The target is a glycosyltransferase family A protein from Ligilactobacillus salivarius, or possibly one domain of it.

Target sequence: MEGKISVIVLAHGDEKELIRCVDRILNQNYKDYELVVVSTYRNLELEEKANNNDLMTLYVRDVDKLEELRAYALNKADGDRVLFVEPNDFLIDE

Starting nanobody, numbered sequentially rather than by an antibody scheme: QVQLVESGGGLVQAGDSLRVSCAGSGFNRRYYAGGWFRQAPGKEREFVASIQDDDDIYYADSVRGRFTISRDNAESMMYLQMNSLKPEDTAVYYCAANRVDFQNPGDQSDYPYWGQGTQVTVSS

A model of the two together, with the target as the first chain:
């Protein structure tokens, strides 16, 4: 019962970095997680990913402040543990 | 594949009540936006009501106070309870859904998934 992880991505920057980050997370072999993405902007590719992937939930909110996005995402997360992933971080994971 | 199927339409008299239902399949999540739209003959499809993940509910002004949207996520069902029906409510009613939850989702372009529609006819 314990151990489900909510991976949280806050989208407030470059769309291409966000899409790569989301793809990397969704391509993980480990599948006992949820991906919660909270974005300040609409992006059709991201929305298609959410609609086609049961692990992913996407919320689009007109909120400018990062701390408000964090609080919103935490309120929506269902996991026993949370992991915040920054879109930029996967640029160095090679 | 996500599929939506409406039911519960029919012919009723002005002042009557009717409940239409939307059965979803292909959803295995509790997070989605749902909506009802309607299209009268010769008119554009128009927004009726929507319900969001946080149970934020929106109604078109023409139905506010008479119609109630609700859902049962465990059964993948969405409902529209229509009270005090008027002849101008005659239309094909469509349910729509999106797994993305966003603010102010009253535009039909906001929904990738649609049902086939169910006819509601209100005679005077």
């Amino acid at each position: 019962m314990e151990g489900k992880i909510s991976v949280i991505v806050l989208a407030h920057g470059d769309e291409k970095e966000l899409i790569r980050c989301v793809d990397r997370i969704l391509n993980q072999n480990y599948k006992d997680y949820e991906l919660v993405v909270v974005s300040t902007y609409r992006n059709l590719e991201l929305e298609e990913k959410a609609n086609n992937n049961d692990l992913m939930t996407l919320y689009v909110r007109d909120v400018d402040k990062l701390e408000e996005l964090r609080a919103y995402a935490l309120n929506k997360a269902d996991g026993d543990r949370v992991l915040f992933v920054e879109p930029n971080d996967f640029l160095i994971d090679e | 594949q996500v599929q939506l199927v409406e039911s519960g339409g029919g012919l009723v008299q002005a002042g009557d009540s009717l409940r239409v239902s939307c059965a979803g399949s292909g959803f295995n999540r509790r997070y989605y936006a749902g909506g009802w739209f309607r299209q009268a003959p010769g008119k554009e499809r128009e927004f009726v009501a929507s319900i969001q993940d946080d149970d934020d509910i929106y109604y078109a002004d023409s139905v506010r106070g008479r119609f109630t949207i609700s859902r049962d996520n465990a059964e993948s069902m969405m409902y529209l309870q229509m009270n005090s029906l008027k002849p101008e409510d005659t239309a094909v009613y469509y349910c729509a859904a999106n797994r993305v939850d966003f603010q102010n989702p009253g535009d039909q372009s906001d929904y990738p998934y649609w049902g086939q529609g169910t006819q509601v006819t209100v005679s005077s």

Every structure and outcome here is a computed prediction, not a laboratory measurement.

## Step 1

Problem: In the binder's CDR3, Arg99 contacts target Asn51 and Asp54, Asp101 lies along the target's Leu58 to Arg61 strand and salt-bridges Arg61, and Pro112 grazes Asn51. What follows from mutating arginine 99 to lysine, aspartate 101 to valine and proline 112 to phenylalanine?

Solution: The trio is predicted to improve binding and becomes the baseline. The salt bridges from 99 and 101 go, but Val101 keeps the backbone hydrogen bonds to target Leu58 and Val60, and Phe112 packs against Asn51. Valine's preference for strands and the added packing may both help.

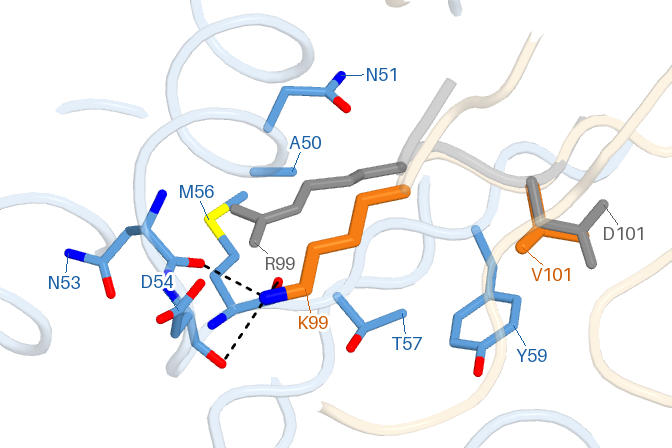
Arginine 99 to lysine and aspartate 101 to valine near target Asn51, Asp54 and Tyr59, with old side chains gray, new ones orange and target residues blue. Throughout, dashed lines are the polar contacts of just the one model drawn; a bond that most other predictions lack is treated as absent in the text.

## Step 2

Problem: Binder Arg30, in CDR1, began with a salt bridge to target Asp78, while Val100 rests against Glu47 and Leu58, between helix and strand. What about arginine 30 to aspartate with valine 100 to proline?

Solution: These are predicted to impair binding severely, leaving no reliable placement. Aspartate might repel target Asp78, and proline might distort the stretch that pairs with the strand.

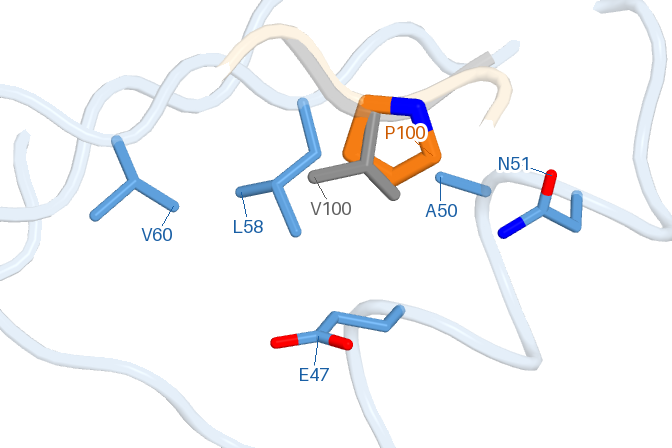
Valine 100 to proline beside target Glu47 and Leu58.

## Step 3

Problem: Binder Val100 touches target Glu47 and Leu58, and Asp110, also in CDR3, salt-bridges Arg42 in a target loop. How do valine 100 to leucine and aspartate 110 to glutamate fare?

Solution: Conservative as they look, they are predicted to impair binding greatly, and the complex becomes uncertain. Leucine may fit poorly between helix and strand, though glutamate could contribute.

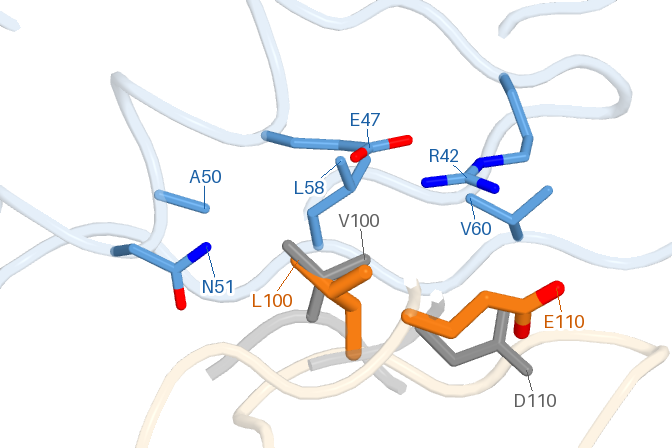
Valine 100 to leucine and aspartate 110 to glutamate near target Arg42, Glu47 and Leu58.

## Step 4

Problem: Binder Asn98, in CDR3, hydrogen-bonds to Asn51 on the target helix. What does asparagine 98 to threonine do?

Solution: This mutation is predicted to improve binding and is carried forward. Thr98 retains the bond, while binder Phe102 loses touch with target Glu47. The contacts do not explain the gain, but a branched side chain may steady the loop's base.

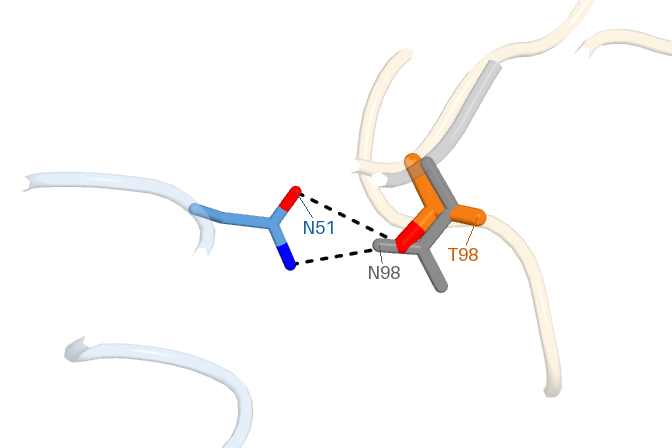
Asparagine 98 to threonine beside target Asn51.

## Step 5

Problem: Binder Gln103, in CDR3, pairs its backbone with target Val60, lies against Arg61 and hydrogen-bonds to Asp62's backbone. What happens with glutamine 103 to lysine?

Solution: Lysine is predicted to impair binding, so the baseline stands. It only skims target Val60 and Arg61, perhaps repelled by the arginine. A new bond from binder Arg29 to target Thr57 does not compensate.

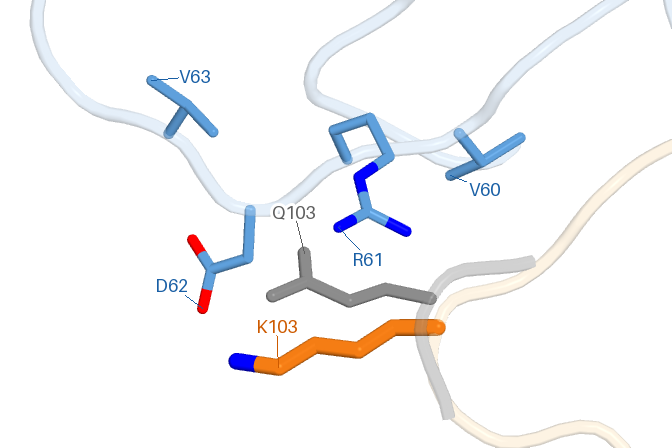
Glutamine 103 to lysine near target Val60, Arg61 and Asp62.

## Step 6

Problem: Binder Phe27 has no lasting target contact, Asp53 in CDR2 bonds to target Tyr59 and Lys76, Thr98 bonds to Asn51, and Gln103 meets Val60 through Asp62. What comes of phenylalanine 27 to leucine, aspartate 53 to leucine, threonine 98 to serine and glutamine 103 to tyrosine?

Solution: The set is predicted to impair binding and is dropped. Leu53 and Ser98 hardly reach the target, and Tyr103 keeps the backbone pairing but loses the bond to Asp62. The missing polar contacts probably matter.

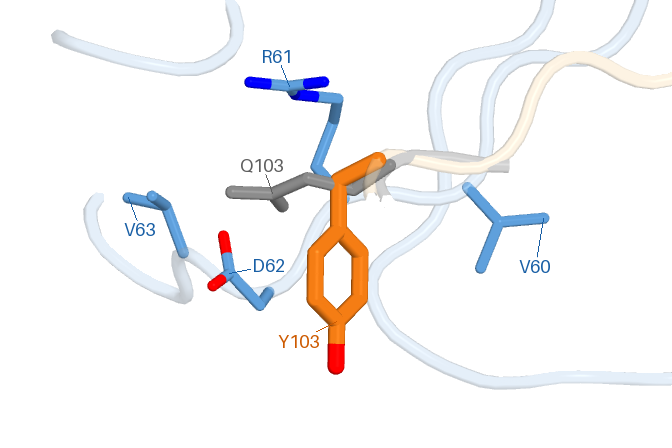
Glutamine 103 to tyrosine near target Arg61 and Asp62.

## Step 7

Problem: Binder Arg30 now only brushes target Glu34 and Asp78, whereas Phe112 lies on helix residues Glu48 and Asn51. What is the effect of arginine 30 to aspartate with phenylalanine 112 to glutamine?

Solution: Binding is predicted to be badly impaired, with no dependable docking. Losing the ring's broad surface could be responsible, as could placing an acid near acidic target residues.

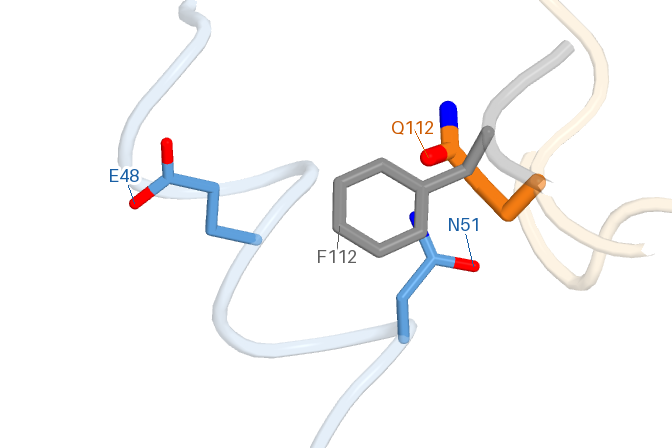
Phenylalanine 112 to glutamine beside target Glu48 and Asn51.

## Step 8

Problem: Binder Gln103 spans target Val60 to Asp62, and Phe112 covers Glu48 and Asn51. How does the design respond to glutamine 103 to asparagine and phenylalanine 112 to threonine?

Solution: Together they are predicted to impair binding sharply. Asn103 holds only a hydrogen bond to target Arg61, and Thr112 bonds to Asn51 but leaves Glu48. Both may be too short to cover the same surface.

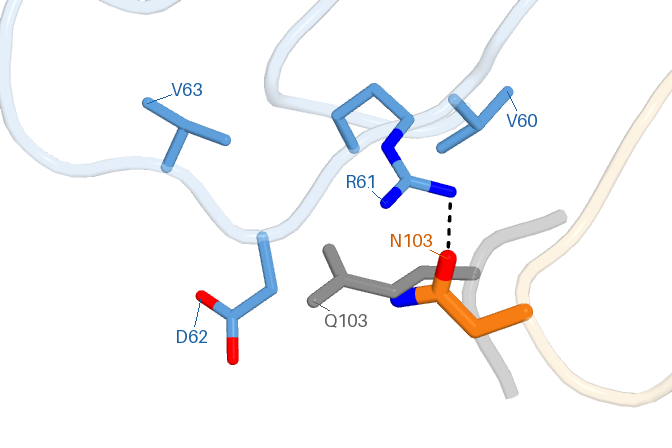
Glutamine 103 to asparagine near target Val60, Arg61 and Asp62.

## Step 9

Problem: Binder Phe27 makes no regular contact, Val100 sits on target Glu47 and Leu58, and Ser109's backbone bonds to Arg42. What about phenylalanine 27 to lysine, valine 100 to aspartate and serine 109 to tyrosine?

Solution: No convincing complex emerges, and binding is predicted to be heavily impaired. Asp100 is a plausible cause, since it would put negative charge beside target Glu47 and the nonpolar Leu58.

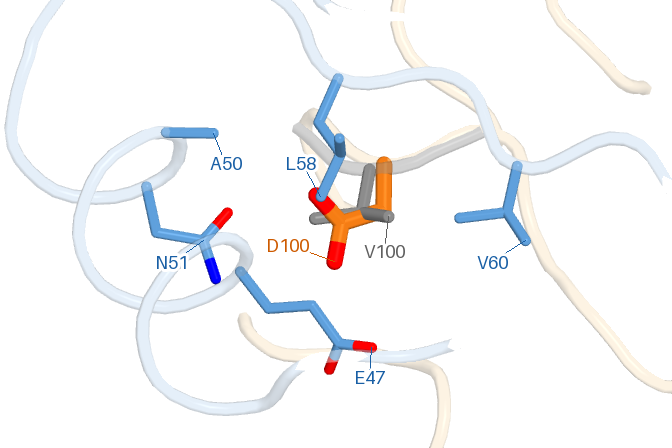
Valine 100 to aspartate beside target Glu47 and Leu58.

## Step 10

Problem: Binder Phe102, in CDR3, leans on target Arg42 and Val60. What does phenylalanine 102 to valine change?

Solution: Predicted binding is essentially unchanged, and the baseline keeps phenylalanine. Val102 still touches target Val60, although the Arg42 contact and binder Gln103's backbone pairing disappear. A smaller hydrophobic group seems sufficient.

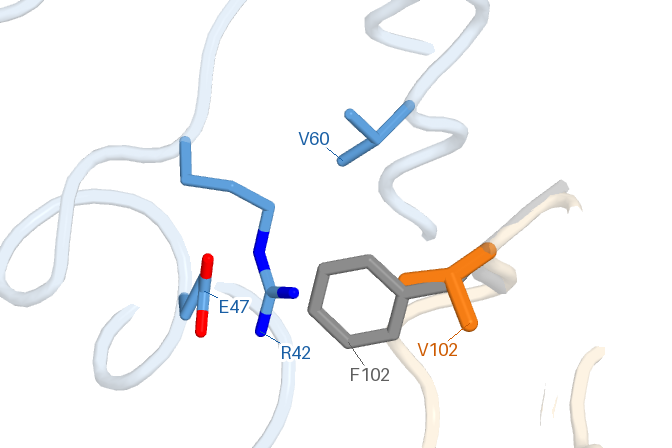
Phenylalanine 102 to valine near target Arg42 and Val60.

## Step 11

Problem: Binder Asp53 hydrogen-bonds to target Tyr59 and salt-bridges Lys76. What results from aspartate 53 to arginine?

Solution: This mutation alone is predicted to impair binding drastically, leaving the binder's position unresolved. A long, positive side chain probably crowds the site and repels target Lys76.

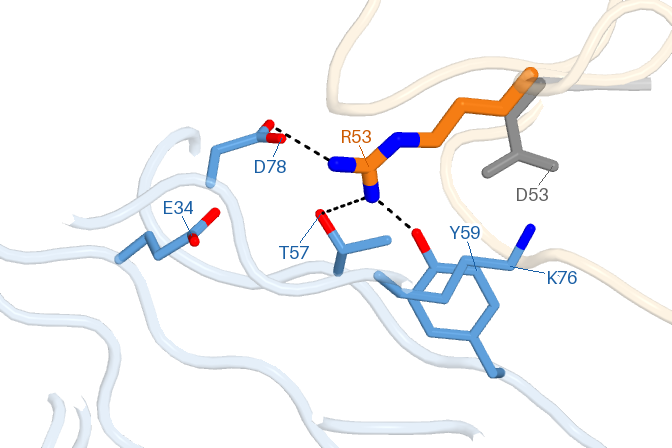
Aspartate 53 to arginine near target Tyr59 and Lys76.

## Step 12

Problem: Binder Tyr31, in CDR1, hydrogen-bonds to target Glu34, and Val101 pairs with the backbone of Leu58 and Val60. How do tyrosine 31 to isoleucine and valine 101 to proline fare?

Solution: They are predicted to impair binding profoundly, with no trustworthy arrangement. Proline lacks the amide hydrogen needed for strand pairing, a likely cause, though isoleucine also removes a hydroxyl.

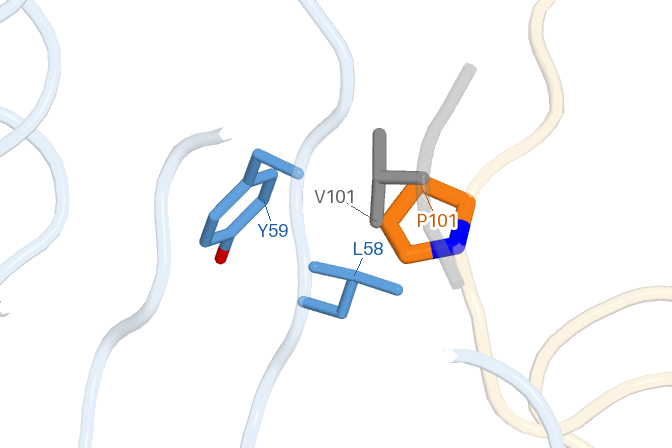
Valine 101 to proline beside target Leu58 and Tyr59.

## Step 13

Problem: Binder Asp54, in CDR2, barely reaches target Lys76, and Val100 contacts Glu47 and Leu58. What follows from aspartate 54 to glutamine with valine 100 to isoleucine?

Solution: The pair is predicted to impair binding and is set aside. Gln54 remains marginal, and Ile100 adds contact with target Asn51, but binder Gln103 loses its backbone pairing. Extra bulk may nudge the loop off the strand, and the lost charge may also count.

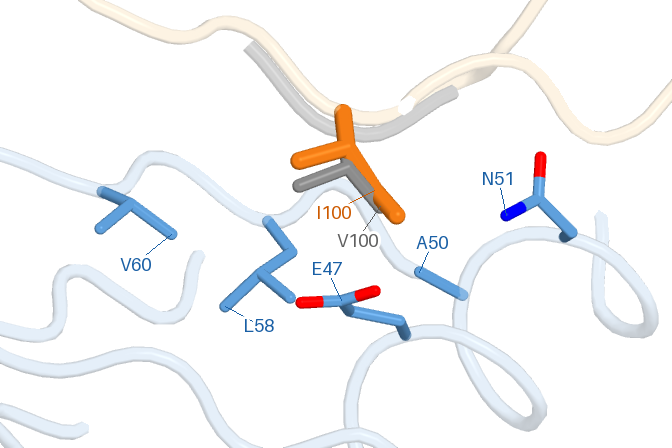
Valine 100 to isoleucine near target Glu47, Asn51 and Leu58.

## Step 14

Problem: In the binder's CDR3, Asp107 has no stable target partner, while Asp110 salt-bridges target Arg42. What happens with aspartate 107 to glutamate and aspartate 110 to glutamine?

Solution: The two are predicted to improve binding and join the baseline. Glu107 stays clear of the target and Gln110 just grazes Arg42, so the contacts offer no explanation. That salt bridge appears dispensable.

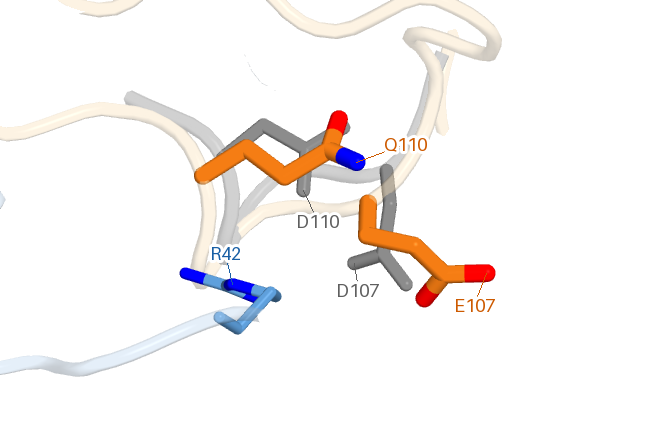
Aspartate 110 to glutamine and aspartate 107 to glutamate, with target Arg42.

## Step 15

Problem: Binder Asp53 engages target Tyr59 and Lys76, Phe112 lies on Glu48 and Asn51, and Tyr113 packs against Asn51 and bonds to its backbone. What about aspartate 53 to threonine, phenylalanine 112 to threonine and tyrosine 113 to asparagine?

Solution: Binding is predicted to be severely impaired, and no clear binding mode remains. Removing two rings from the helix and an acid from beside target Lys76 probably costs too much.

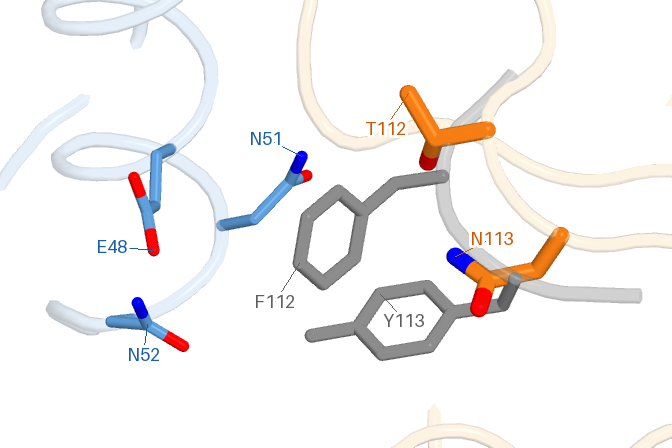
Phenylalanine 112 to threonine and tyrosine 113 to asparagine near target Glu48 and Asn51.

## Step 16

Problem: Binder Asn28 skims target Asp54, Arg30 now lacks a steady partner, and Gln103 meets Val60 through Asp62. What comes of asparagine 28 to lysine, arginine 30 to asparagine and glutamine 103 to isoleucine?

Solution: The combination is predicted to impair binding greatly and yields no credible placement. Isoleucine's side chain cannot hydrogen-bond to target Asp62, though the CDR1 mutations may share responsibility.

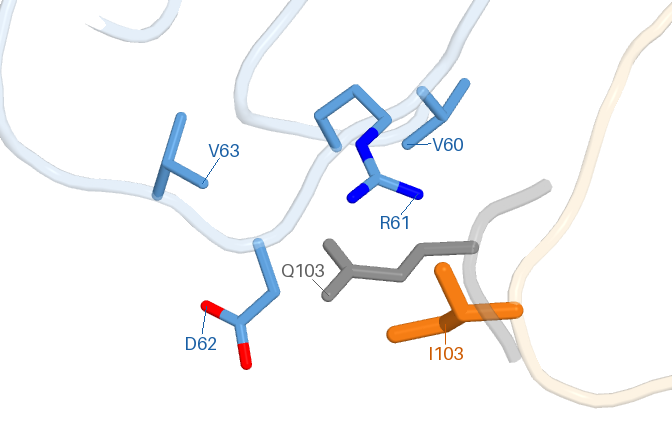
Glutamine 103 to isoleucine near target Arg61 and Asp62.

## Step 17

Problem: Binder Tyr31 now bonds to target Asp78, and Val100 still touches Glu47 and Leu58. What do tyrosine 31 to tryptophan and valine 100 to tyrosine do?

Solution: With both, the docking is uncertain and binding is predicted to be strongly impaired. A ring at 100 probably overfills the space between helix and strand, and tryptophan may add strain.

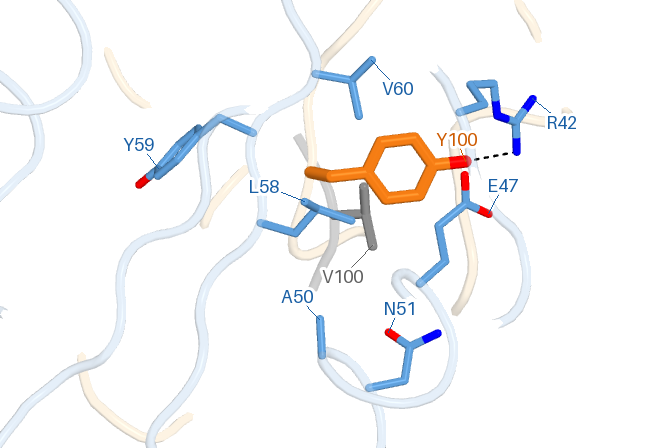
Valine 100 to tyrosine near target Glu47, Asn51 and Leu58.

## Step 18

Problem: Binder Arg29 contacts target Asp54, Arg30 and Gly34 have no consistent partners, and Gln103 lies along Val60 to Asp62. What is the effect of arginine 29 to serine, arginine 30 to lysine, glycine 34 to methionine and glutamine 103 to glutamate?

Solution: These are predicted to improve binding and form the new baseline. Glu103 loses the backbone pairing but salt-bridges target Arg61 and still bonds to Asp62's backbone, despite their like charges. The new CDR1 residues make no steady contact, while binder Tyr32 and Lys99 engage target Asp54. The salt bridge may help, but no mutation is tested alone.

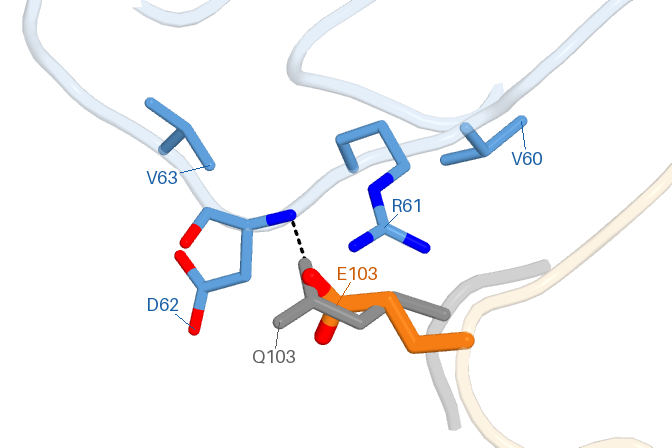
Glutamine 103 to glutamate near target Arg61 and Asp62.

## What the target wants

The step 18 design is the best overall, with a confidently modelled interface and predicted binding much improved over the start.

Final sequence: QVQLVESGGGLVQAGDSLRVSCAGSGFNSKYYAMGWFRQAPGKEREFVASIQDDDDIYYADSVRGRFTISRDNAESMMYLQMNSLKPEDTAVYYCAATKVVFENPGEQSQYFYWGQGTQVTVSS

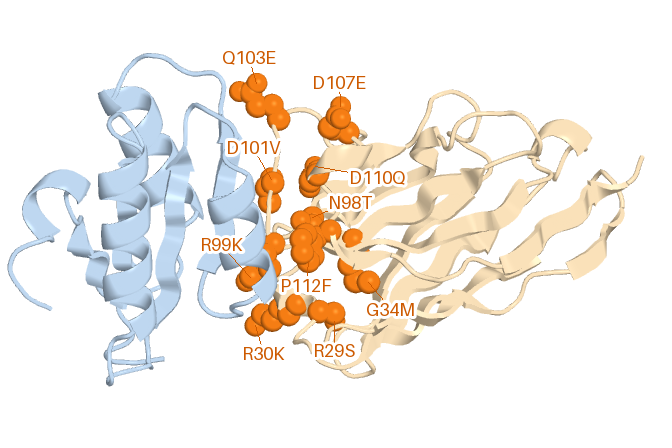
The whole final complex, with the target pale blue, the binder pale orange and side chains that differ from the start as orange spheres.

The predictions favor a CDR3 that pairs with the target strand through Lys99 and Val101, with a compact valine at 100 against target Glu47 and Leu58. On the helix, they favor binder Thr98 bonding to Asn51, with aromatic rings at 112 and 113. Binder position 102 accepts phenylalanine or valine, and 103 suits glutamine or glutamate beside target Arg61 and Asp62. In CDR2, they favor keeping aspartates 53 and 54 near target Tyr59 and Lys76.

The clearest things to avoid are positive charges at binder positions 53 and 103. Proline at 100 or 101, larger or charged residues at 100, small polar residues at 112 and aspartate at 30 also look unfavorable, though each appears only alongside other mutations.